Designing a nanobody against small ribosomal subunit protein bS6c

The target is small ribosomal subunit protein bS6c from Cyanophora, possibly a single domain of it, and the binder is a nanobody of 120 residues. All structures and outcomes here come from computation, with nothing measured.

Target sequence: MQVITLQKPSKKITYRTTYILKPSLTEEEITKEIEDYQKLLIDNGAEDIIIENTGKCRLAYLINKQNDGIYFQITYRGANTLVNILQRRMRLSINTLRYQTFKV

Starting design: EVQLAESGGGLVEPGGSLRLSCAASGRTSNILNIGWGRQAPGKQRELVATIYSGGPTTYVDSVKGRFTISRDNAKNTVYLQMNSLKPEDTAVYYCNAQYLSSSYGIENSWGQGTQVTVSS

Predicted complex (target, then binder):
């Protein structure tokens, strides 16, 4: 019996995804959206999940005419496939207006 | 916004067990995760166990298999069952919650702490 084993070294890297939710969402709707992203990441093996608002960035952009949403960021550690999984979910969400991911 | 009250600390011999409780009040429907940190004398505070909205749990490696975090949503209470306690578990244990505030910021709340001492 031959088992096909693809031994790809799994490096865990820290990523930060910044995302913007619709400004019309209620507190309950925002909480549920964040909960869904947390659960998605954990279910797919993410570690060290940190959720933050980007309050300093929001303050710097209050004089910017493009403040059209509620800004959050989520930092997480795992395989690079996590980025694809999270961004696909955000792309399909009618409540998430923009997202961008960086390595940290 | 979110207030936390811990209880259940005490003195226990090595190998013993304790159960900590953390009662949450205020804007509890906006809690994103809740858990436990600890701070031993001369050391920095560390998170040891977290339960996320929706049910997932995480633990630091030093407590895996010995500590279990659980939640009773009807009581807005989170528990930490600590088994097989060791002297190095001696610390002040703090309940922590991260939640969405009424100003749409992500905020942390910490309780006042409960002492756990493991010694013969």
């Amino acid at each position: 019996m031959q088992v096909i084993t693809l031994q790809k070294p799994s490096k865990k890297i820290t990523y930060r995804t910044t995302y913007i939710l619709k400004p019309s969402l209620t507190e309950e709707e925002i909480t549920k959206e964040i909960e869904d992203y947390q659960k998605l990441l954990i279910d797919n093996g993410a570690e060290d999940i940190i959720i933050e608002n980007t309050g300093k960035c929001r303050l710097a952009y209050l004089i910017n005419k493009q403040n059209d949403g509620i800004y959050f960021q989520i930092t997480y550690r795992g395989a690079n496939t996590l980025v694809n999984i999270l961004q696909r979910r955000m792309r399909l969400s009618i409540n998430t207006l923009r997202y961008q991911t960086f390595k940290v | 916004e979110v207030q936390l009250a811990e209880s259940g600390g005490g003195l226990v011999e090595p190998g013993g067990s304790l159960r900590l409780s953390c009662a949450a009040s205020g804007r509890t429907s906006n809690i994103l995760n809740i858990g436990w940190g600890r701070q031993a004398p001369g050391k920095q505070r560390e998170l040891v166990a977290t339960i996320y909205s929706g049910g997932p749990t995480t633990y630091v490696d030093s407590v895996k298999g010995r500590f279990t975090i659980s939640r009773d949503n009807a009581k807005n209470t989170v528990y930490l069952q600590m088994n097989s306690l060791k002297p190095e578990d001696t610390a002040v244990y703090y309940c922590n919650a991260q939640y969405l505030s009424s100003s749409y910021g992500i905020e942390n709340s910490w309780g006042q702490g409960t002492q756990v001492t493991v010694s013969s």

Residues are numbered sequentially along each chain, without an antibody numbering scheme. The starting design lays its CDR1 and CDR2 loops along a target helix. In CDR1, Arg27 forms a salt bridge with target Glu27, Leu32 rests on target Thr31 and Ile34, and both Asn33 and the Leu32 backbone hydrogen-bond to target Gln38. In CDR2, Ser53 hydrogen-bonds to target Glu35, Tyr52 lies against target Gln38 and Ile42, and Pro56 also meets that isoleucine.

CDR3 spans the helix and the neighbouring strands. Leu100 contacts target Glu27, Ile30 and Phe72, while Tyr104 contacts target Glu27, Ile30 and Ile70. Gln98 hydrogen-bonds to the backbone of target Ile51, and Ile106 sits on target Ile51, Glu52, Asn53 and Phe72. Each round alters the working design, meaning the best so far, and is compared with it. Substitutions always refer to the binder.

Round 1. Problem: What does Arg27Ser do in CDR1? Solution: It is predicted to weaken binding. Arginine pairs with target Glu27, whereas serine is short and uncharged. The variant has no reliable docked position, which suggests that the salt bridge helps anchor the loop. The starting design stays.

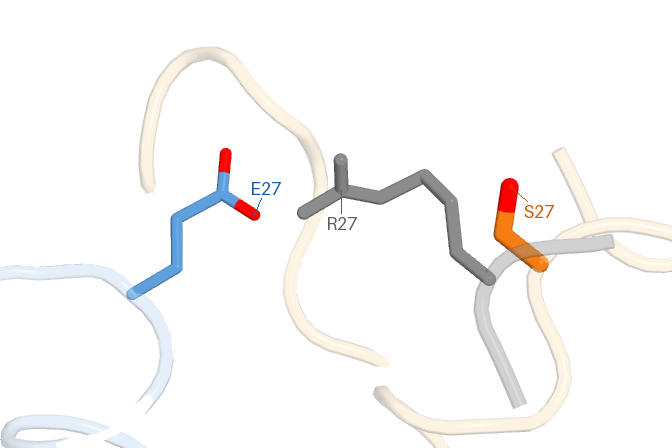
Arg27Ser beside target Glu27, with the old side chain in gray, the new one in orange and the target's residues in blue. The close-ups each come from a single predicted structure, whose polar contacts are dashed; a bond that most other predictions lack is treated as absent in the text.

Round 2. Problem: How does Leu32Ser+Ser53Tyr, spanning CDR1 and CDR2, compare? Solution: The pair comes out behind in the prediction and is dropped. Serine offers little of leucine's nonpolar surface to target Thr31 and Ile34, and tyrosine puts a bulky ring where a small side chain bonded to target Glu35. Either could be responsible, and the variant's placement is too uncertain to tell.

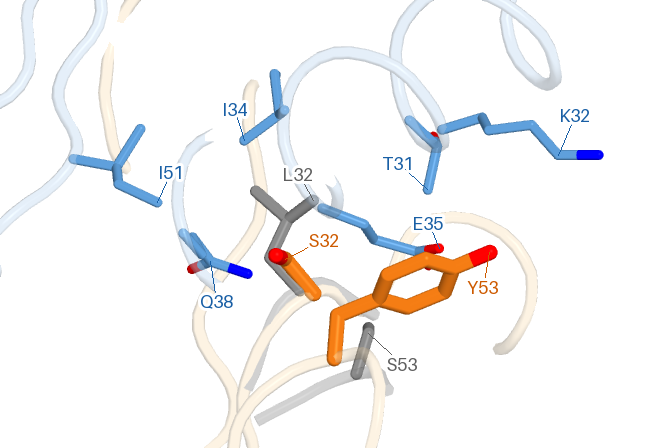
Leu32Ser+Ser53Tyr laid onto the earlier design's pose, near target Thr31, Ile34, Glu35 and Gln38.

Round 3. Problem: What follows from Tyr52Asn in CDR2? Solution: It is predicted to strengthen binding and joins the working design. The ring's packing against target Gln38 and Ile42 gives way to glancing contact. Leu32 now reaches target Glu35, and the Gly54 backbone hydrogen-bonds to it, but the hydrogen bonds from Ser53, Gln98 and the Leu32 backbone disappear. The loops may settle differently around the smaller residue, though this mixed exchange does not clearly explain the gain.

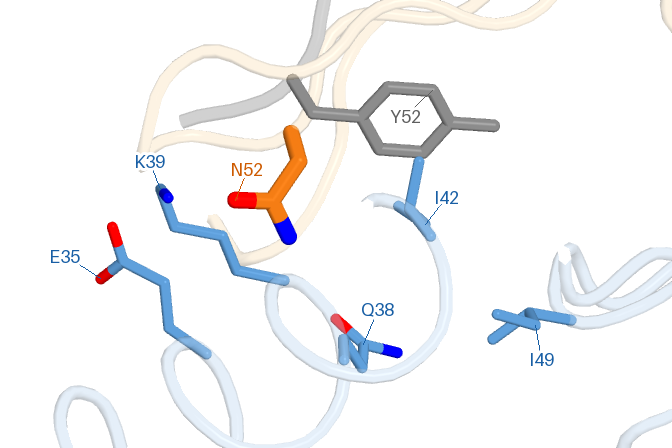
Tyr52Asn with target Glu35, Gln38, Lys39 and Ile42.

Round 4. Problem: Where does Gly105His, in CDR3, leave the design? Solution: It comes out ahead in the prediction and is kept. Glycine had no lasting contact, and histidine only grazes target Asn53. However, Gln98 regains its hydrogen bond to the backbone of target Ile51, and the Ile106 backbone forms one with target Asn53. Replacing a flexible glycine may steady the loop against this strand.

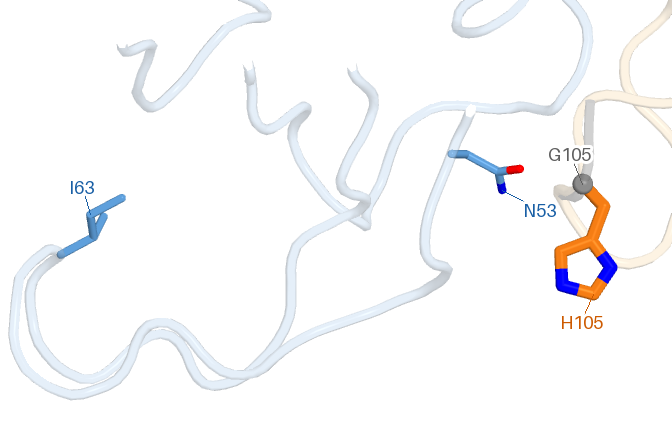
Gly105His near target Asn53 and Ile63.

Round 5. Problem: What is the effect of Ser53Lys+Gly54His in CDR2? Solution: Binding is predicted to weaken, so neither is retained. Lys53 turns serine's faint contact with target Glu35 into packing and a salt bridge, and His54 hydrogen-bonds to that glutamate as the glycine backbone did. These favorable-looking contacts do not account for the loss. One possibility is that the turn needs glycine's backbone freedom.

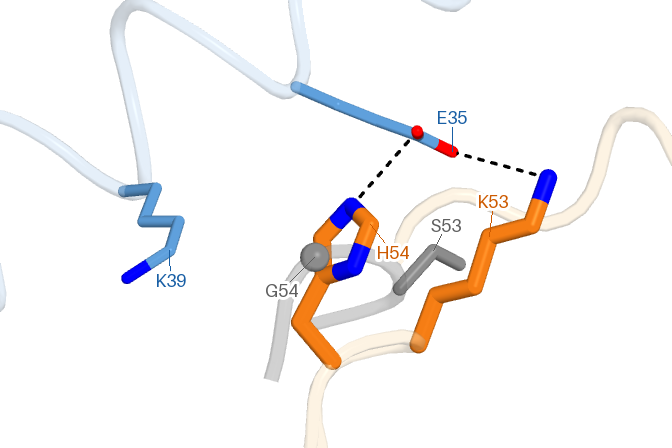
Ser53Lys+Gly54His beside target Glu35 and Lys39.

Round 6. Problem: How does the same loop respond to Asn52Tyr+Ser53Arg? Solution: This variant comes out ahead in the prediction and becomes the working design, with His105 still in place. Tyr52 trades the hydrogen bond that asparagine had by now made to target Gln38 for packing on that residue and target Ile42. Arg53 reaches well beyond serine, lying along target Thr31 and Glu35 and forming a salt bridge with the latter.

Elsewhere, Asn30 switches its hydrogen bond from target Thr31 to Glu27, the Leu32 backbone bonds to target Gln38 again, and Tyr104 meets target Tyr61. A long cation suits this acidic stretch of helix, but the gain belongs to the pair.

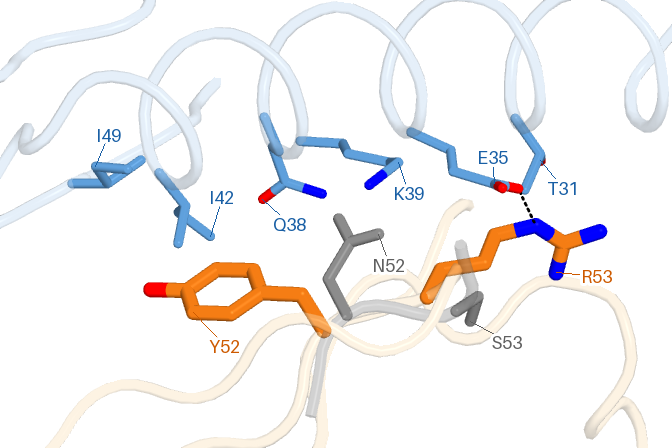
Asn52Tyr+Ser53Arg with target Thr31, Glu35, Gln38 and Ile42.

Round 7. Problem: What happens with Ile106His in CDR3? Solution: It is predicted to weaken binding greatly and is discarded. Isoleucine covered target Ile51, Glu52 and Phe72 while its backbone bonded to target Asn53. With histidine, no dependable binding arrangement emerges. A flat, polar ring is probably a poor match for this largely nonpolar spot.

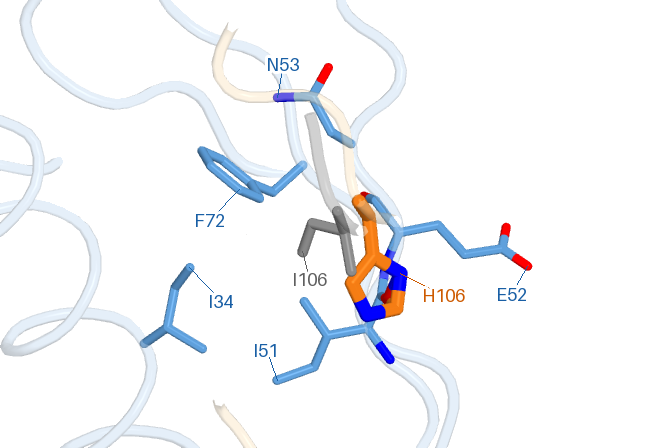
Ile106His among target Ile34, Ile51, Glu52, Asn53 and Phe72.

Round 8. Problem: How does Tyr104Arg fare in CDR3? Solution: It comes out about level in the prediction, and Tyr104 stays. Arginine preserves the packing on target Ile30 and Ile70 and the backbone bond to target Asn53. It gives up target Glu27 and Tyr61 but hydrogen-bonds to the backbone of target Pro23 and Leu25, while His105 loses contact with target Arg58. The new polar contacts seem to offset the lost packing.

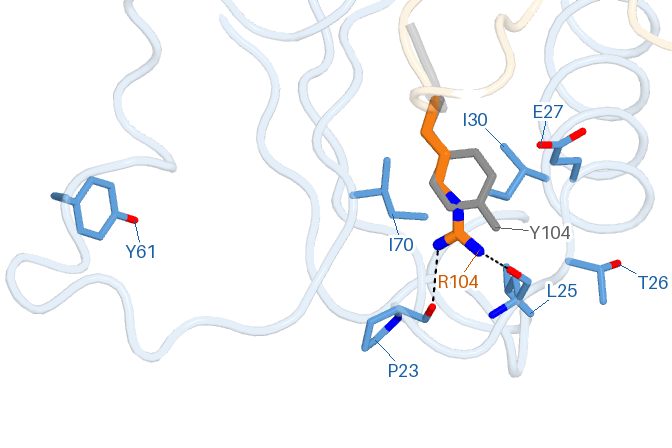
Tyr104Arg with target Pro23, Leu25, Glu27, Ile30, Tyr61 and Ile70.

Round 9. Problem: What comes of Leu100Arg+Tyr104Leu, both in CDR3? Solution: The pair falls far behind in the prediction and is not kept. The variant cannot be placed on the target with confidence. Arginine brings a charge to where leucine nestled against target Ile30 and Phe72, and Leu104 lacks tyrosine's reach and polar tip. Burying that charge is a plausible cause, but neither substitution is tested alone.

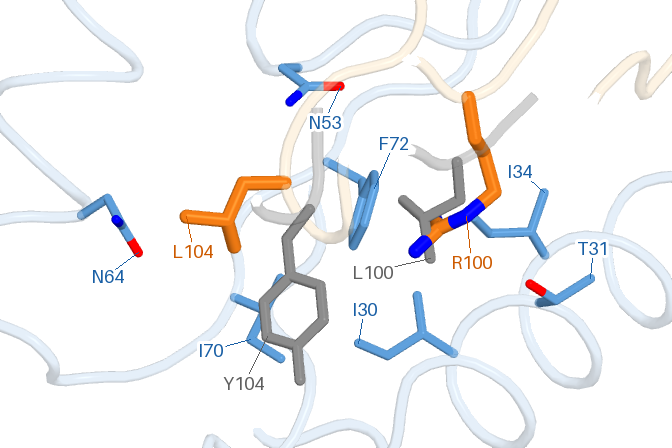
Leu100Arg+Tyr104Leu near target Ile30, Ile34, Asn53, Ile70 and Phe72.

Round 10. Problem: What does Gly54Arg do in CDR2? Solution: Predicted binding weakens, and glycine remains. Where glycine only brushed target Glu35, arginine lies against target Glu35 and Lys39 and forms a salt bridge with target Asp36. It also approaches the like charge of target Lys32. Meanwhile, the Leu32 backbone loses its bond to target Gln38, Arg53 leaves target Thr31, and Tyr104 leaves target Tyr61. As may be true in round 5, losing glycine seems to cost more than new contacts repay, with repulsion a possible extra burden here.

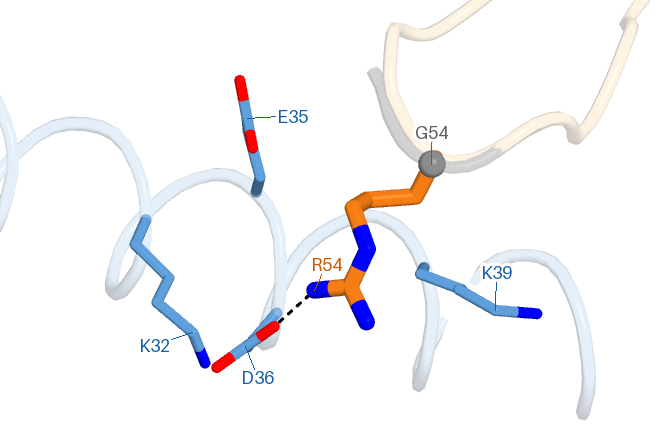
Gly54Arg among target Lys32, Glu35, Asp36 and Lys39.

Round 11. Problem: How does Ser101Gly+Tyr104Arg in CDR3 compare? Solution: Predicted binding is essentially unchanged, as is the working design. Position 101 only skims target Glu27 with either residue. Arg104 again reaches the backbone of target Pro23 and Leu25, keeping tyrosine's contacts with target Asn53 and Ile70 but not the others. Thr58 loses target Ile42 and His105 loses target Arg58, so the exchange again appears even.

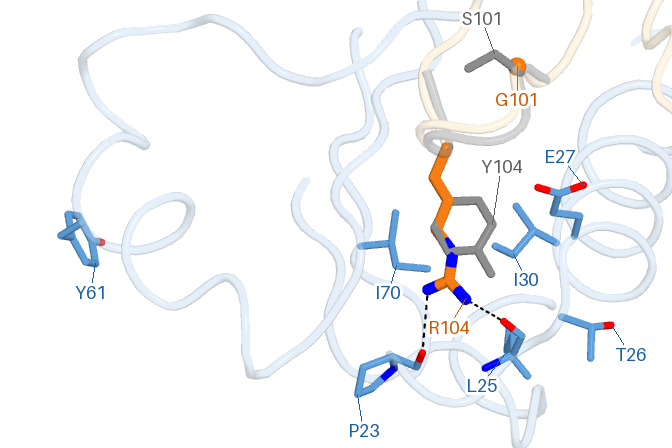
Ser101Gly+Tyr104Arg with target Pro23, Leu25, Glu27, Ile30 and Ile70.

Round 12. Problem: What results from Pro56Phe+Ser102Val, across CDR2 and CDR3? Solution: A large weakening of binding is predicted, and both are set aside. Proline rested on target Lys39 and Ile42, while serine scarcely met target Glu27. The variant finds no convincing position. Phenylalanine may crowd the helix or remove a useful backbone constraint, although valine could also distort CDR3.

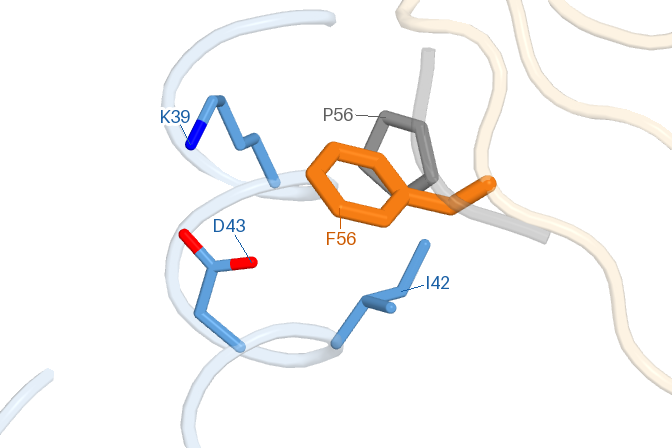
Pro56Phe near target Lys39, Ile42 and Asp43.

Round 13. Problem: Where does Gly54Arg+Ile106Tyr, also across CDR2 and CDR3, end up? Solution: It lands far behind in the prediction and is dropped. Its placement is unreliable, so new contacts cannot be read. Gly54Arg alone cost less in round 10, suggesting that Tyr106 adds to the damage. Like histidine, its ring may fit badly where isoleucine met target Ile51 and Phe72.

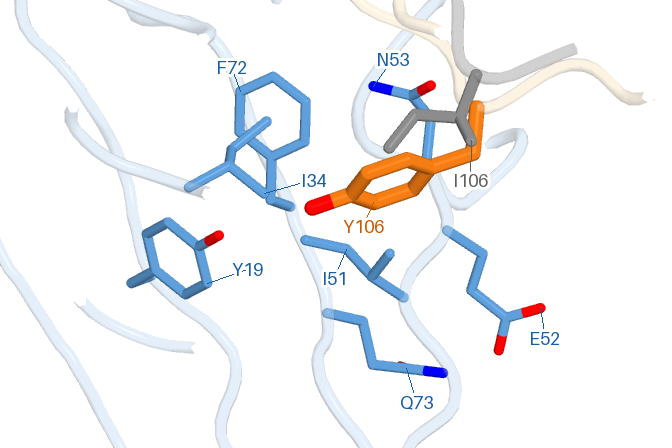
Ile106Tyr laid onto the earlier design's pose, near target Ile34, Ile51, Glu52, Asn53 and Phe72.

Round 14. Problem: What about Tyr52Asn+Ile106Leu in those same loops? Solution: The combination is predicted to weaken binding sharply, so the working design stands. Asn52 replaces ring packing on target Gln38 and Ile42 with a hydrogen bond to the glutamine. Leu106 keeps isoleucine's contacts and adds packing on target Asn53. As in round 3, Leu32 and Gly54 engage target Glu35, and the Leu32 backbone releases target Gln38.

The contacts do not explain so large a drop. Asparagine helped beside Ser53, so either it suits the Arg53 design less well, or leucine's different branching is costly, or both.

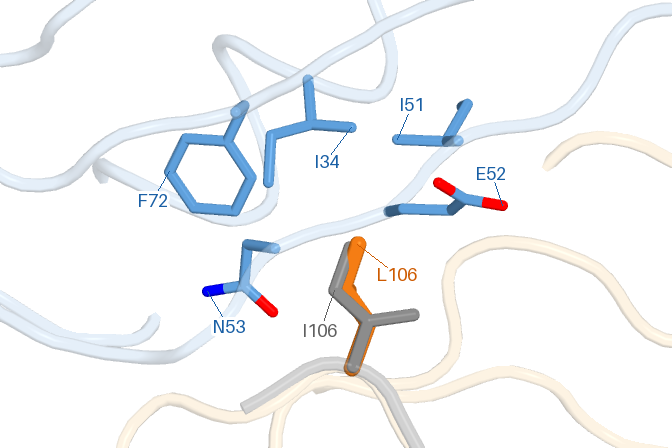
Ile106Leu with target Ile34, Ile51, Glu52, Asn53 and Phe72.

Round 15. Problem: What does Ser101Gly do alone in CDR3? Solution: It roughly ties in the prediction and is not adopted. Both residues make only marginal contact with target Glu27, and Tyr104 slips away from target Tyr61. Neither the serine hydroxyl nor that ring contact appears to matter much.

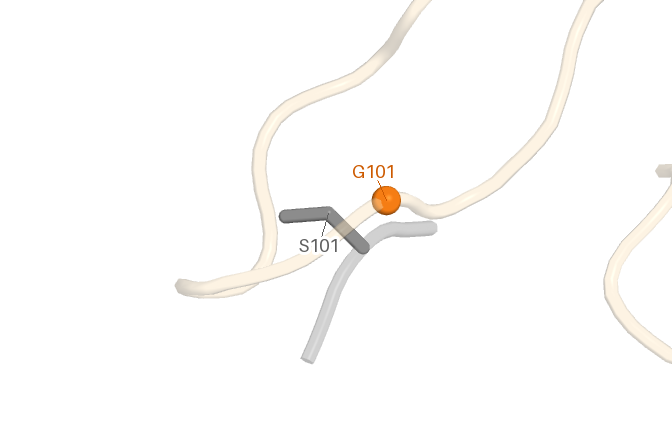
Ser101Gly, with no target residue close enough to be drawn.

Round 16. Problem: How does Gln98Val+Tyr104Arg in CDR3 fare? Solution: It is predicted to strengthen binding, and both substitutions enter the working design. Val98 gives up glutamine's hydrogen bond to the backbone of target Ile51 and only grazes that residue. Arg104 bonds to the backbone of target Pro23 and Leu25 and, of tyrosine's contacts, keeps just target Ile30. The Leu32 backbone bond to target Gln38 and the His105 contact with target Arg58 are lost.

Tyr104Arg alone was neutral in round 8, which points to valine, by itself or together with arginine. The contacts offer no clear reason, though valine's preference for an extended backbone might brace the base of CDR3.

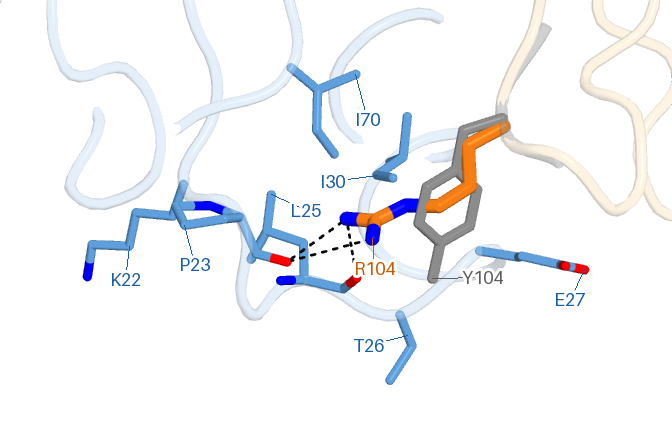
Tyr104Arg with target Pro23, Leu25, Glu27, Ile30 and Ile70.

Round 17. Problem: What is the effect of Asn33Asp in CDR1? Solution: The variant comes out far behind in the prediction, and asparagine stays. Asn33 lightly touched target Gln38 and Ile51, whereas aspartate grazes only the glutamine. Asn30 also loses its hydrogen bond to target Glu27. These changes are small for such a drop, so the cause may be an unpartnered negative charge partly shielded from water.

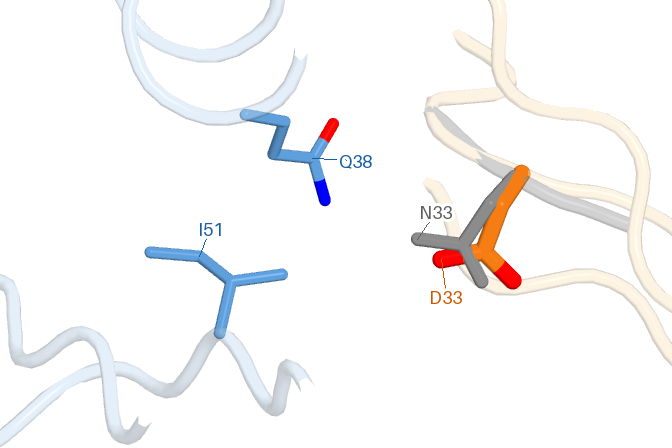
Asn33Asp beside target Gln38 and Ile51.

Round 18. Problem: What follows from Thr28Ile+Ile106Val, in CDR1 and CDR3? Solution: The prediction shows little difference, and neither is carried forward. Position 28 has no persistent target contact before or after. Val106 loses packing on target Asn53 but keeps the backbone bond to it, and still covers target Ile51, Glu52 and Phe72. Valine branches next to the backbone as isoleucine does, which may be why it is tolerated.

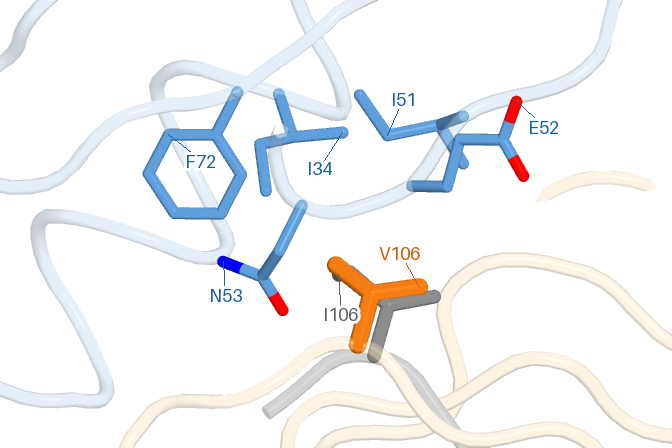
Ile106Val with target Ile34, Ile51, Glu52, Asn53 and Phe72.

The best design overall is the one from round 16, which differs from the start by Ser53Arg+Gln98Val+Tyr104Arg+Gly105His. It comes out far ahead of the starting design in the prediction, and its interface is modelled with confidence.

Final design: EVQLAESGGGLVEPGGSLRLSCAASGRTSNILNIGWGRQAPGKQRELVATIYRGGPTTYVDSVKGRFTISRDNAKNTVYLQMNSLKPEDTAVYYCNAVYLSSSRHIENSWGQGTQVTVSS

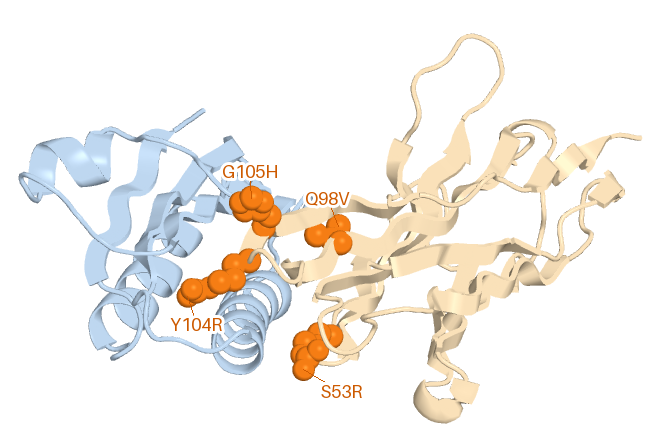
The whole final complex, with the target in pale blue, the binder in pale orange and the side chains that differ from the start as orange spheres.

Along the target's helix, the predictions favor arginines at binder positions 27 and 53, paired with target Glu27 and Glu35, with Asn30 also bonding to target Glu27. Nonpolar packing accompanies these charges: Leu32 rests on target Thr31 and Ile34, and Tyr52, Pro56 and Thr58 gather around target Ile42. The preference at position 52 may depend on its surroundings, since asparagine did better in the starting design.

In CDR3, the predictions favor aliphatic side chains against target Phe72, namely Leu100 and an isoleucine or valine at 106, whose backbone bonds to target Asn53. They also favor histidine over glycine at 105, and Val98 together with Arg104, which reaches the target loop at Pro23 and Leu25. Positions 28 and 101 appear tolerant of the changes tried.

The predictions argue against serine at 27, aspartate at 33, a ring at 106 and a large side chain in place of Gly54. Serine at 32, tyrosine or lysine at 53, phenylalanine at 56, arginine at 100, valine at 102 and leucine at 104 or 106 call for caution, although each was seen only within a pair that fell behind.